The target was a GIY-YIG domain-containing protein from Lactobacillaceae.

Target sequence: MSDHYFFYVLLCADHTLYGGFTNDVAHRFHQHEIGKGAKYTRVKSRHPLKLIYSQAFDTKSAALKAEHAFKHQPRSQKIVFLAQHGVVVE

Starting minibinder: DNNDFFGLSVDFENIVGLSIRAFDKGKLIREQTVKRKLSLAEIRSLIIDNIDKSPDGNDYELVAYLTDEDGYFMEIAIRSSKSKVKKFFEEILQ

Backbone model:
């Protein structure tokens, strides 16, 4: 793949979902895994983390819109969105 | 390639936190985090000062935390080279 911008979703061990934007998902996920990511994902009870969804976009605007849309809905709708993309969260 | 940080579509005035993270051979060697609203001039100054004080770092990750009009918090994490970061932020005020 060439240069892309990614919206991604992590599943935390406390069953919460964390969404973000990056141009390098593998690197950003690793930072979360080792406790060097966001404050939310540094909480030990939220580990292990799972990268359950990522979506590549050609533009920053499209990826930001995806992150915004995901965060602007209740958990039940987040679960529906993920299921529609083949990701089952229980 | 990845010459942009946050994209010009991101309003710098909505940034409520910034983390500047320097890497050498994939290892985090320095991190500076500011958790307050920052002006564009402050962001530029912080990033340039960080780069000038860390000559050993090869790569950077810039993480911006911002709010939209509805109050939702967004995360933007951009990894780029030292030279691209410096070039972008030296040119922002042109």
């Amino acid at each position: 793949m060439s240069d892309h911008y990614f919206f991604y979703v992590l599943l935390c061990a406390d069953h919460t979902l964390y969404g973000g934007f990056t141009n390098d998902v593998a690197h950003r996920f690793h930072q979360h895994e080792i406790g060097k990511g966001a404050k939310y994902t540094r909480v030990k009870s939220r580990h292990p983390l799972k990268l359950i969804y990522s979506q590549a976009f050609d533009t920053k605007s499209a990826a930001l819109k995806a992150e915004h849309a995901f965060k602007h809905q209740p958990r039940s709708q987040k679960i529906v969105f993920l299921a529609q993309h083949g990701v089952v969260v229980e | 390639d990845n010459n942009d940080f946050f994209g010009l579509s991101v309003d710098f005035e909505n940034i409520v936190g910034l983390s500047i993270r320097a890497f050498d051979k994939g290892k985090l060697i320095r991190e500076q985090t500011v958790k307050r609203k920052l002006s564009l001039a402050e962001i530029r100054s912080l990033i340039i000062d960080n780069i000038d004080k860390s000559p050993d770092g090869n790569d950077y990750e810039l993480v911006a935390y911002l709010t939209d009009e509805d109050g939702y918090f967004m995360e933007i994490a951009i990894r780029s080279s030292k030279s691209k970061v410096k070039k972008f932020f030296e040119e922002i005020l042109q």

All structures and outcomes here were computed, and none was measured at the bench.

We began with R21Y, on the binder's first strand. R21 lay against target K36 and hydrogen-bonded to its backbone and to target Q31, although it also sat near the positive charges of target R28 and R42. The design ranked far worse than its parent sequence and could not be placed reliably on the target. Any relief from charge repulsion was perhaps outweighed by losing arginine's reach and hydrogen bonds.

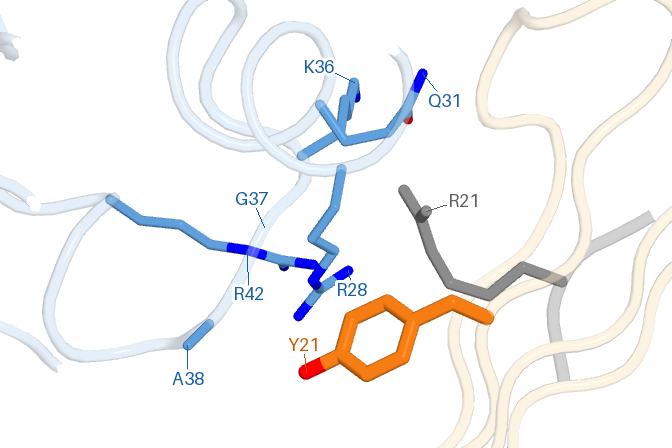
R21Y, overlaid on the parent pose, with the old side chain in gray, the new one in orange, and target residues including R28, Q31, K36 and R42 in blue. These views use one predicted model apiece and draw its polar contacts as dashes; the text goes by what most predictions agree on, which may be fewer bonds.

The second design was E61R+M74R. Binder E61, on the third strand, formed a hydrogen bond with target H27 and a salt bridge with R28, while M74, on the fourth, rested against target E67 and H68. The modelled interface deteriorated sharply, leaving no dependable pose. Reversing a charge opposite R28 was a plausible cause, but its effect could not be separated from that of replacing the methionine.

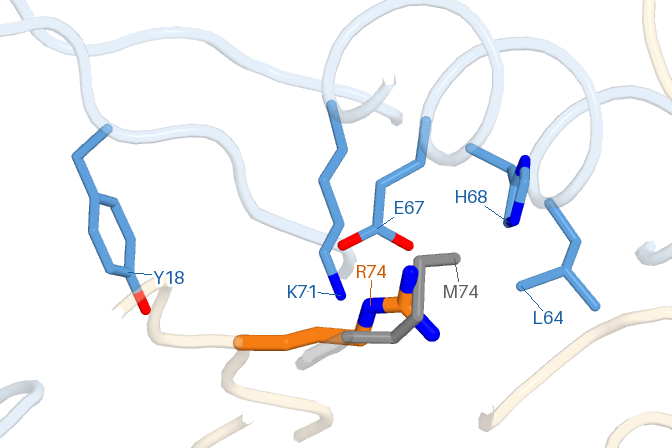
M74R, with target Y18, L64, E67, H68 and K71.

In F23I+R79M, both changes fell beside target H27. Binder F23, on the first strand, touched H27 and Q31, and binder R79, on the fourth, leaned on H27 while its backbone bonded to target N23. This pair was predicted to be strongly deleterious. No trustworthy arrangement emerged, so weakened packing around H27 was only a guess at the cause.

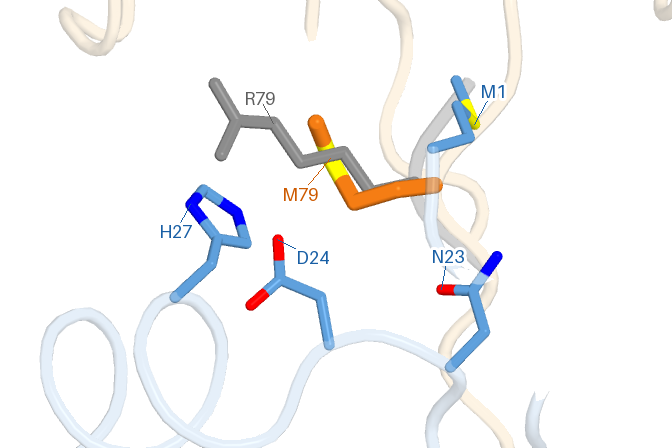
R79M, with target M1, N23, D24 and H27.

Then came F6K+I78Y. Binder F6 was a loop residue with no consistent partner, and I78, on the fourth strand, lay against target F21 and N23. The design ranked far better and became the parent sequence. K6 also stayed free of the target, Y78 rested on N23, and a hydrogen bond from the backbone of binder A77 to target T22 disappeared. These contacts did not explain so large a gain. Tyrosine may have suited that partly polar surface, or lysine an exposed loop, but neither change was tested alone.

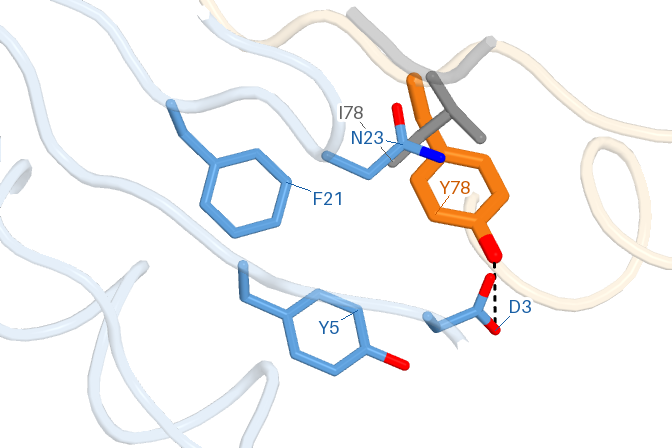
I78Y, with target D3, Y5, F21 and N23.

F88V altered the binder's third helix, where the phenylalanine met target F21 and K60. The variant was expected to be a much weaker binder. Valine made no lasting contact, and the binder shifted on the target. A large ring can reach both an aromatic neighbour and the hydrocarbon stem of a lysine, and valine was probably too short to do so.

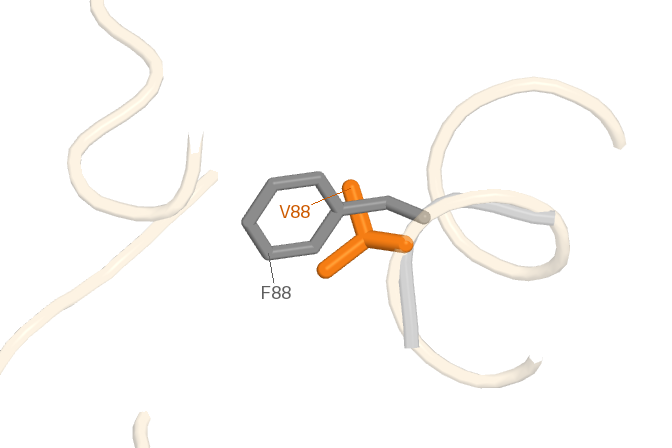
F88V, with the parent binder overlaid on the variant's pose.

L66A+F73I combined changes on the third and fourth strands. Binder L66 only grazed target E67 and K71, whereas F73 sat against target Y18 and Y40. In silico, the design underperformed by a wide margin. The binder docked differently, with A66 out of contact and I73 now against target Y5, F21 and N23, its backbone bonded to T22 and N23. Those new contacts likely reflected a displaced strand, perhaps because the two larger side chains had helped hold the earlier arrangement.

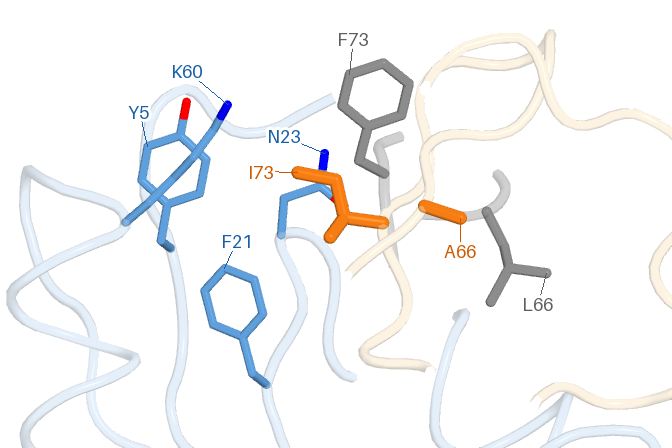
L66A+F73I, with the parent binder overlaid on the variant's pose, beside target Y5, F21, N23 and K60.

L66S+R79H replaced the same lightly engaged leucine, along with the arginine that lay on target H27 and bonded through its backbone to N23. It ranked far worse. The binder again adopted another pose, and neither new residue held a contact. L66 may have supported the binder's own fold, and R79 may have secured the strand, but neither was ever changed by itself.

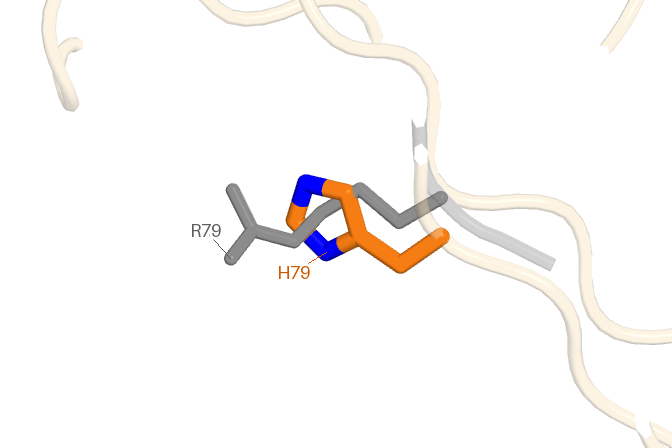
R79H, with the parent binder overlaid on the variant's pose.

S19E changed a first-strand serine that had no regular contact with the target. The modelled interface improved, and the change was carried forward. E19 formed a salt bridge with target R42, suggesting that a longer, acidic side chain could use a positive charge that serine had left unpaired. The pose also shifted: binder E31 paired with target K36, binder L8 met target K65, and the backbone of binder D4 bonded to target S61, while binder M74 left target K71.

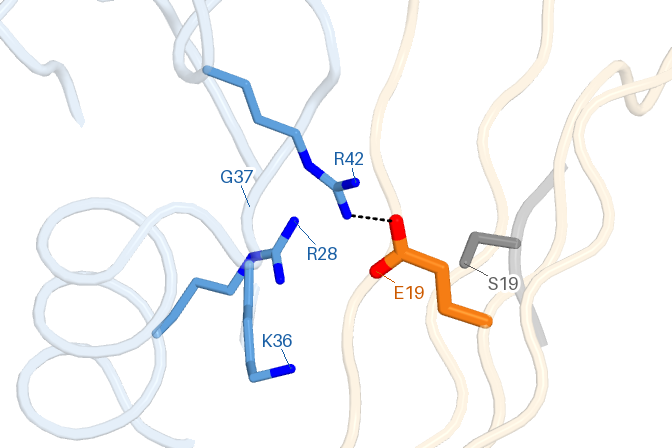
S19E, with target R28, K36, G37 and R42.

In this new parent sequence, binder F73 engaged the target only through a backbone hydrogen bond to K71. The change F73D was predicted to be neutral and was not kept. Aspartate made the same bond, as one might expect of an interaction that does not use the side chain. In this pose, at least, the ring appeared dispensable.

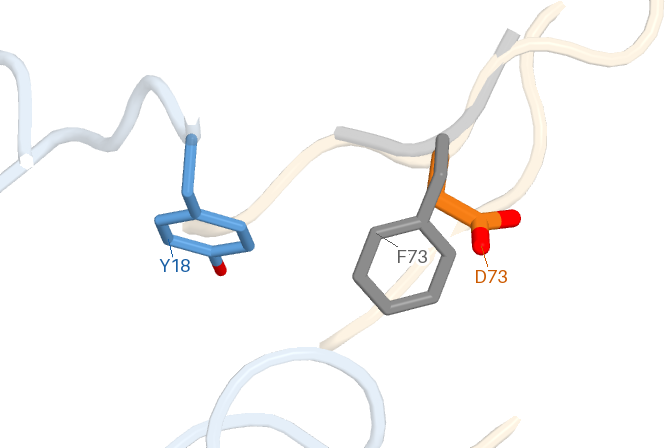
F73D, with target Y18.

Y72R+E75L stayed on the fourth strand. Binder Y72 lay against target K71 and H72. Binder E75 hydrogen-bonded to target Y8 and Y18, touched Y18 and G20, formed a salt bridge with R28, and bonded through its backbone to E67. The result was expected to be a far weaker binder, and its placement was uncertain. Leucine cannot reproduce a carboxylate's polar network, which made E75L the natural suspect, though an arginine near target K71 could also have contributed.

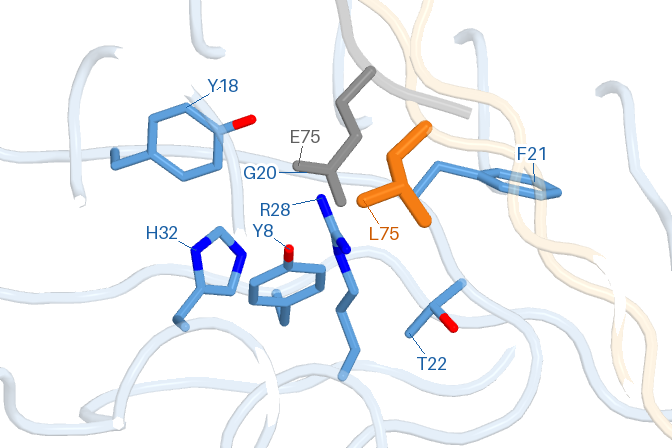
E75L, overlaid on the parent pose, with target residues including Y8, Y18, R28 and H32.

F5A trimmed a binder loop residue that rested on target K60 and L64. The design ranked about level with the parent sequence, which was retained. Alanine had no persistent contact, so the ring's packing there apparently added little.

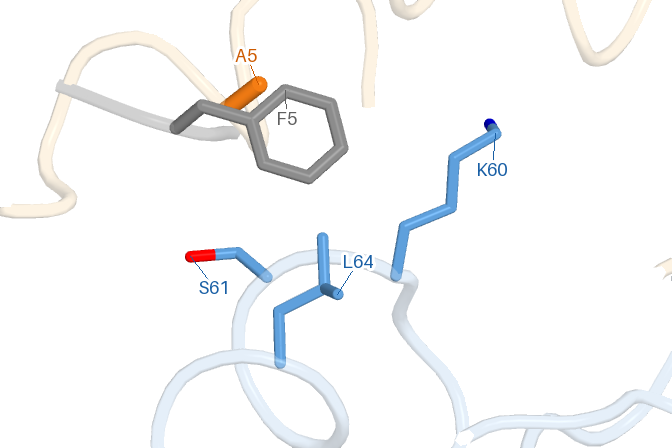
F5A, with target K60, S61 and L64.

For L8W+D68L, the old residues were a first-helix leucine against target L64 and K65, and a third-strand aspartate hydrogen-bonded to target H72. The modelled interface held roughly steady, and neither change was adopted. W8 found no stable partner, and L68 merely brushed H72. Elsewhere, binder F23 moved from target H27 to K36, and binder E61 regained its salt bridge with target R28. Gains and losses may simply have cancelled.

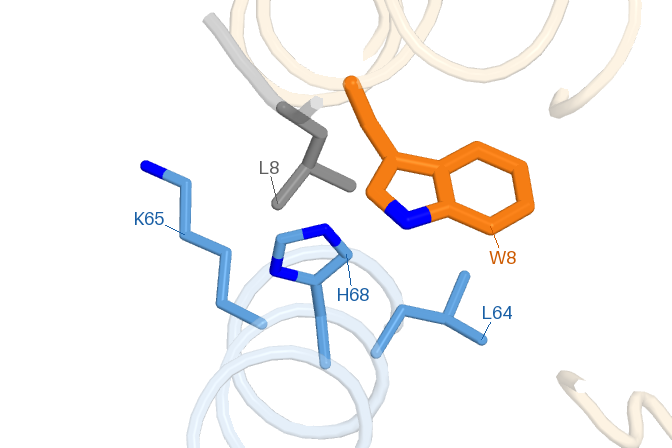
L8W, with target L64, K65 and H68.

D11L also fell in the binder's first helix, at an aspartate that made no sustained contact. It outperformed the parent sequence in silico and took its place. L11 settled against target L64 and H68, and nearby binder L8 picked up target S61, while binder F5 lost target L64. A nonpolar side chain probably suited the leucine and histidine ring of this target helix better than a charge that prefers to stay in water.

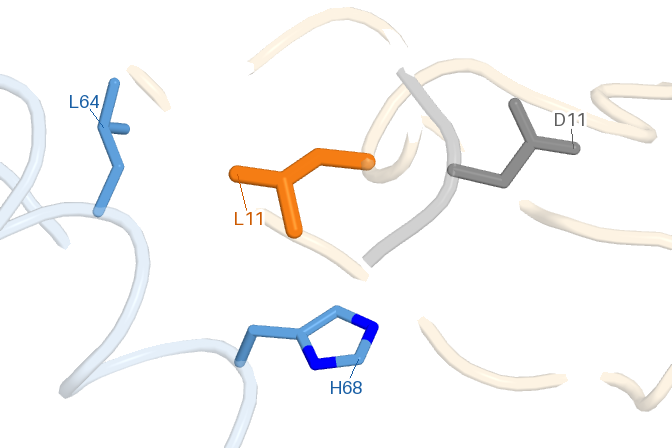
D11L, with the parent binder overlaid on the variant's pose, beside target L64 and H68.

F5N returned to the binder loop, where the phenylalanine now only skimmed target S61. This change was predicted to be deleterious. N5 made glancing contact with target K60, but binder L11 lost both L64 and H68, and binder L8 lost S61. Since alanine had been tolerated in the earlier parent sequence, a strict need for the ring seemed unlikely. Asparagine may instead have altered the loop and unseated the adjoining helix.

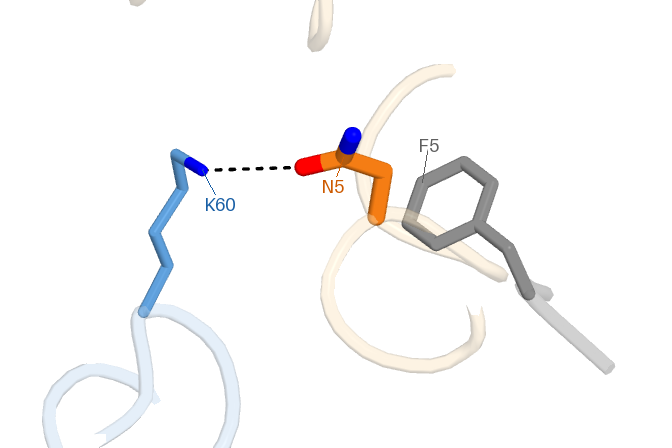
F5N, with the parent binder overlaid on the variant's pose, beside target K60.

V63Q+Y65L changed two third-strand residues. Binder V63 lay against target R28, while Y65 hydrogen-bonded to R28 and to the backbone of target A38, on which it also rested. The design ranked worse. Q63 gained hydrogen bonds to target R28 and Q31, but L65 scarcely reached Y18 and A38. Binder E61 also lost its salt bridge to R28, and binder E75 its bond to target H32. The new bonds apparently did not repay the disturbance around R28, whichever change caused it.

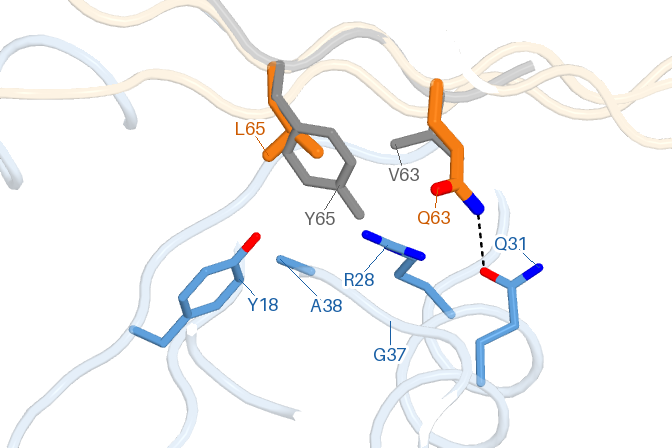
V63Q+Y65L, with target Y18, R28, Q31, G37 and A38.

Y65E replaced only that tyrosine, the partner of target R28 and A38. It performed about the same in silico, so the parent sequence stood. E65 stayed against A38 and hydrogen-bonded to the backbone of target K39, although binder E61 again lost its salt bridge. A side chain able to bond to this target loop may have been sufficient, with or without a ring.

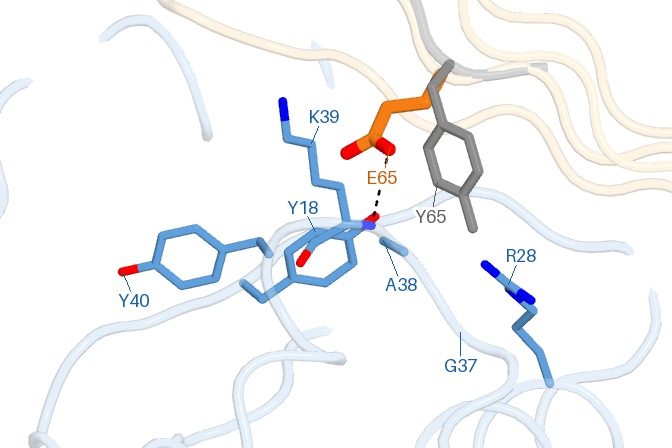
Y65E, with target Y18, R28, G37, A38, K39 and Y40.

The best design overall carried F6K+D11L+S19E+I78Y. It ranked far better than the start, and its interface was predicted with confidence.

Final sequence: DNNDFKGLSVLFENIVGLEIRAFDKGKLIREQTVKRKLSLAEIRSLIIDNIDKSPDGNDYELVAYLTDEDGYFMEIAYRSSKSKVKKFFEEILQ

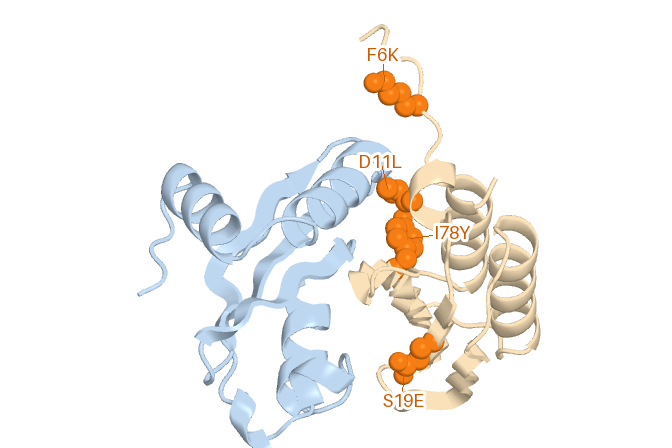
The whole final complex, with the target in pale blue, the binder in pale orange, and side chains that differ from the start as orange spheres.

So what did this target want from a binder? The predictions favored a fourth strand laid along the target's own strand, with binder E75 and A77 bonded backbone to backbone with target F21. Glutamate at binder position 75 served target Y8, Y18, R28 and H32 at once. Around target H27, R28 and the basic stretch from K36 to R42, the favored binder offered acids at 19 and 61, arginine at 21, and a hydrogen-bonding side chain at 65. It also kept F23 and R79, though these were tested only in paired changes.

On the other side, the predictions favored nonpolar packing: binder L11 and M74 against target L64 and H68, binder I76 against F21 and L64, and a large ring at 88 against F21 and K60. Tyrosine at 78, beside target D3, Y5 and N23, was favored in company with lysine at 6. They disfavored shrinking binder F88, exchanging R21 for tyrosine and placing asparagine at 5, as well as paired changes that reversed the charge at 61, removed the acid at 75, shortened L66, or put glutamine at 63 with leucine at 65.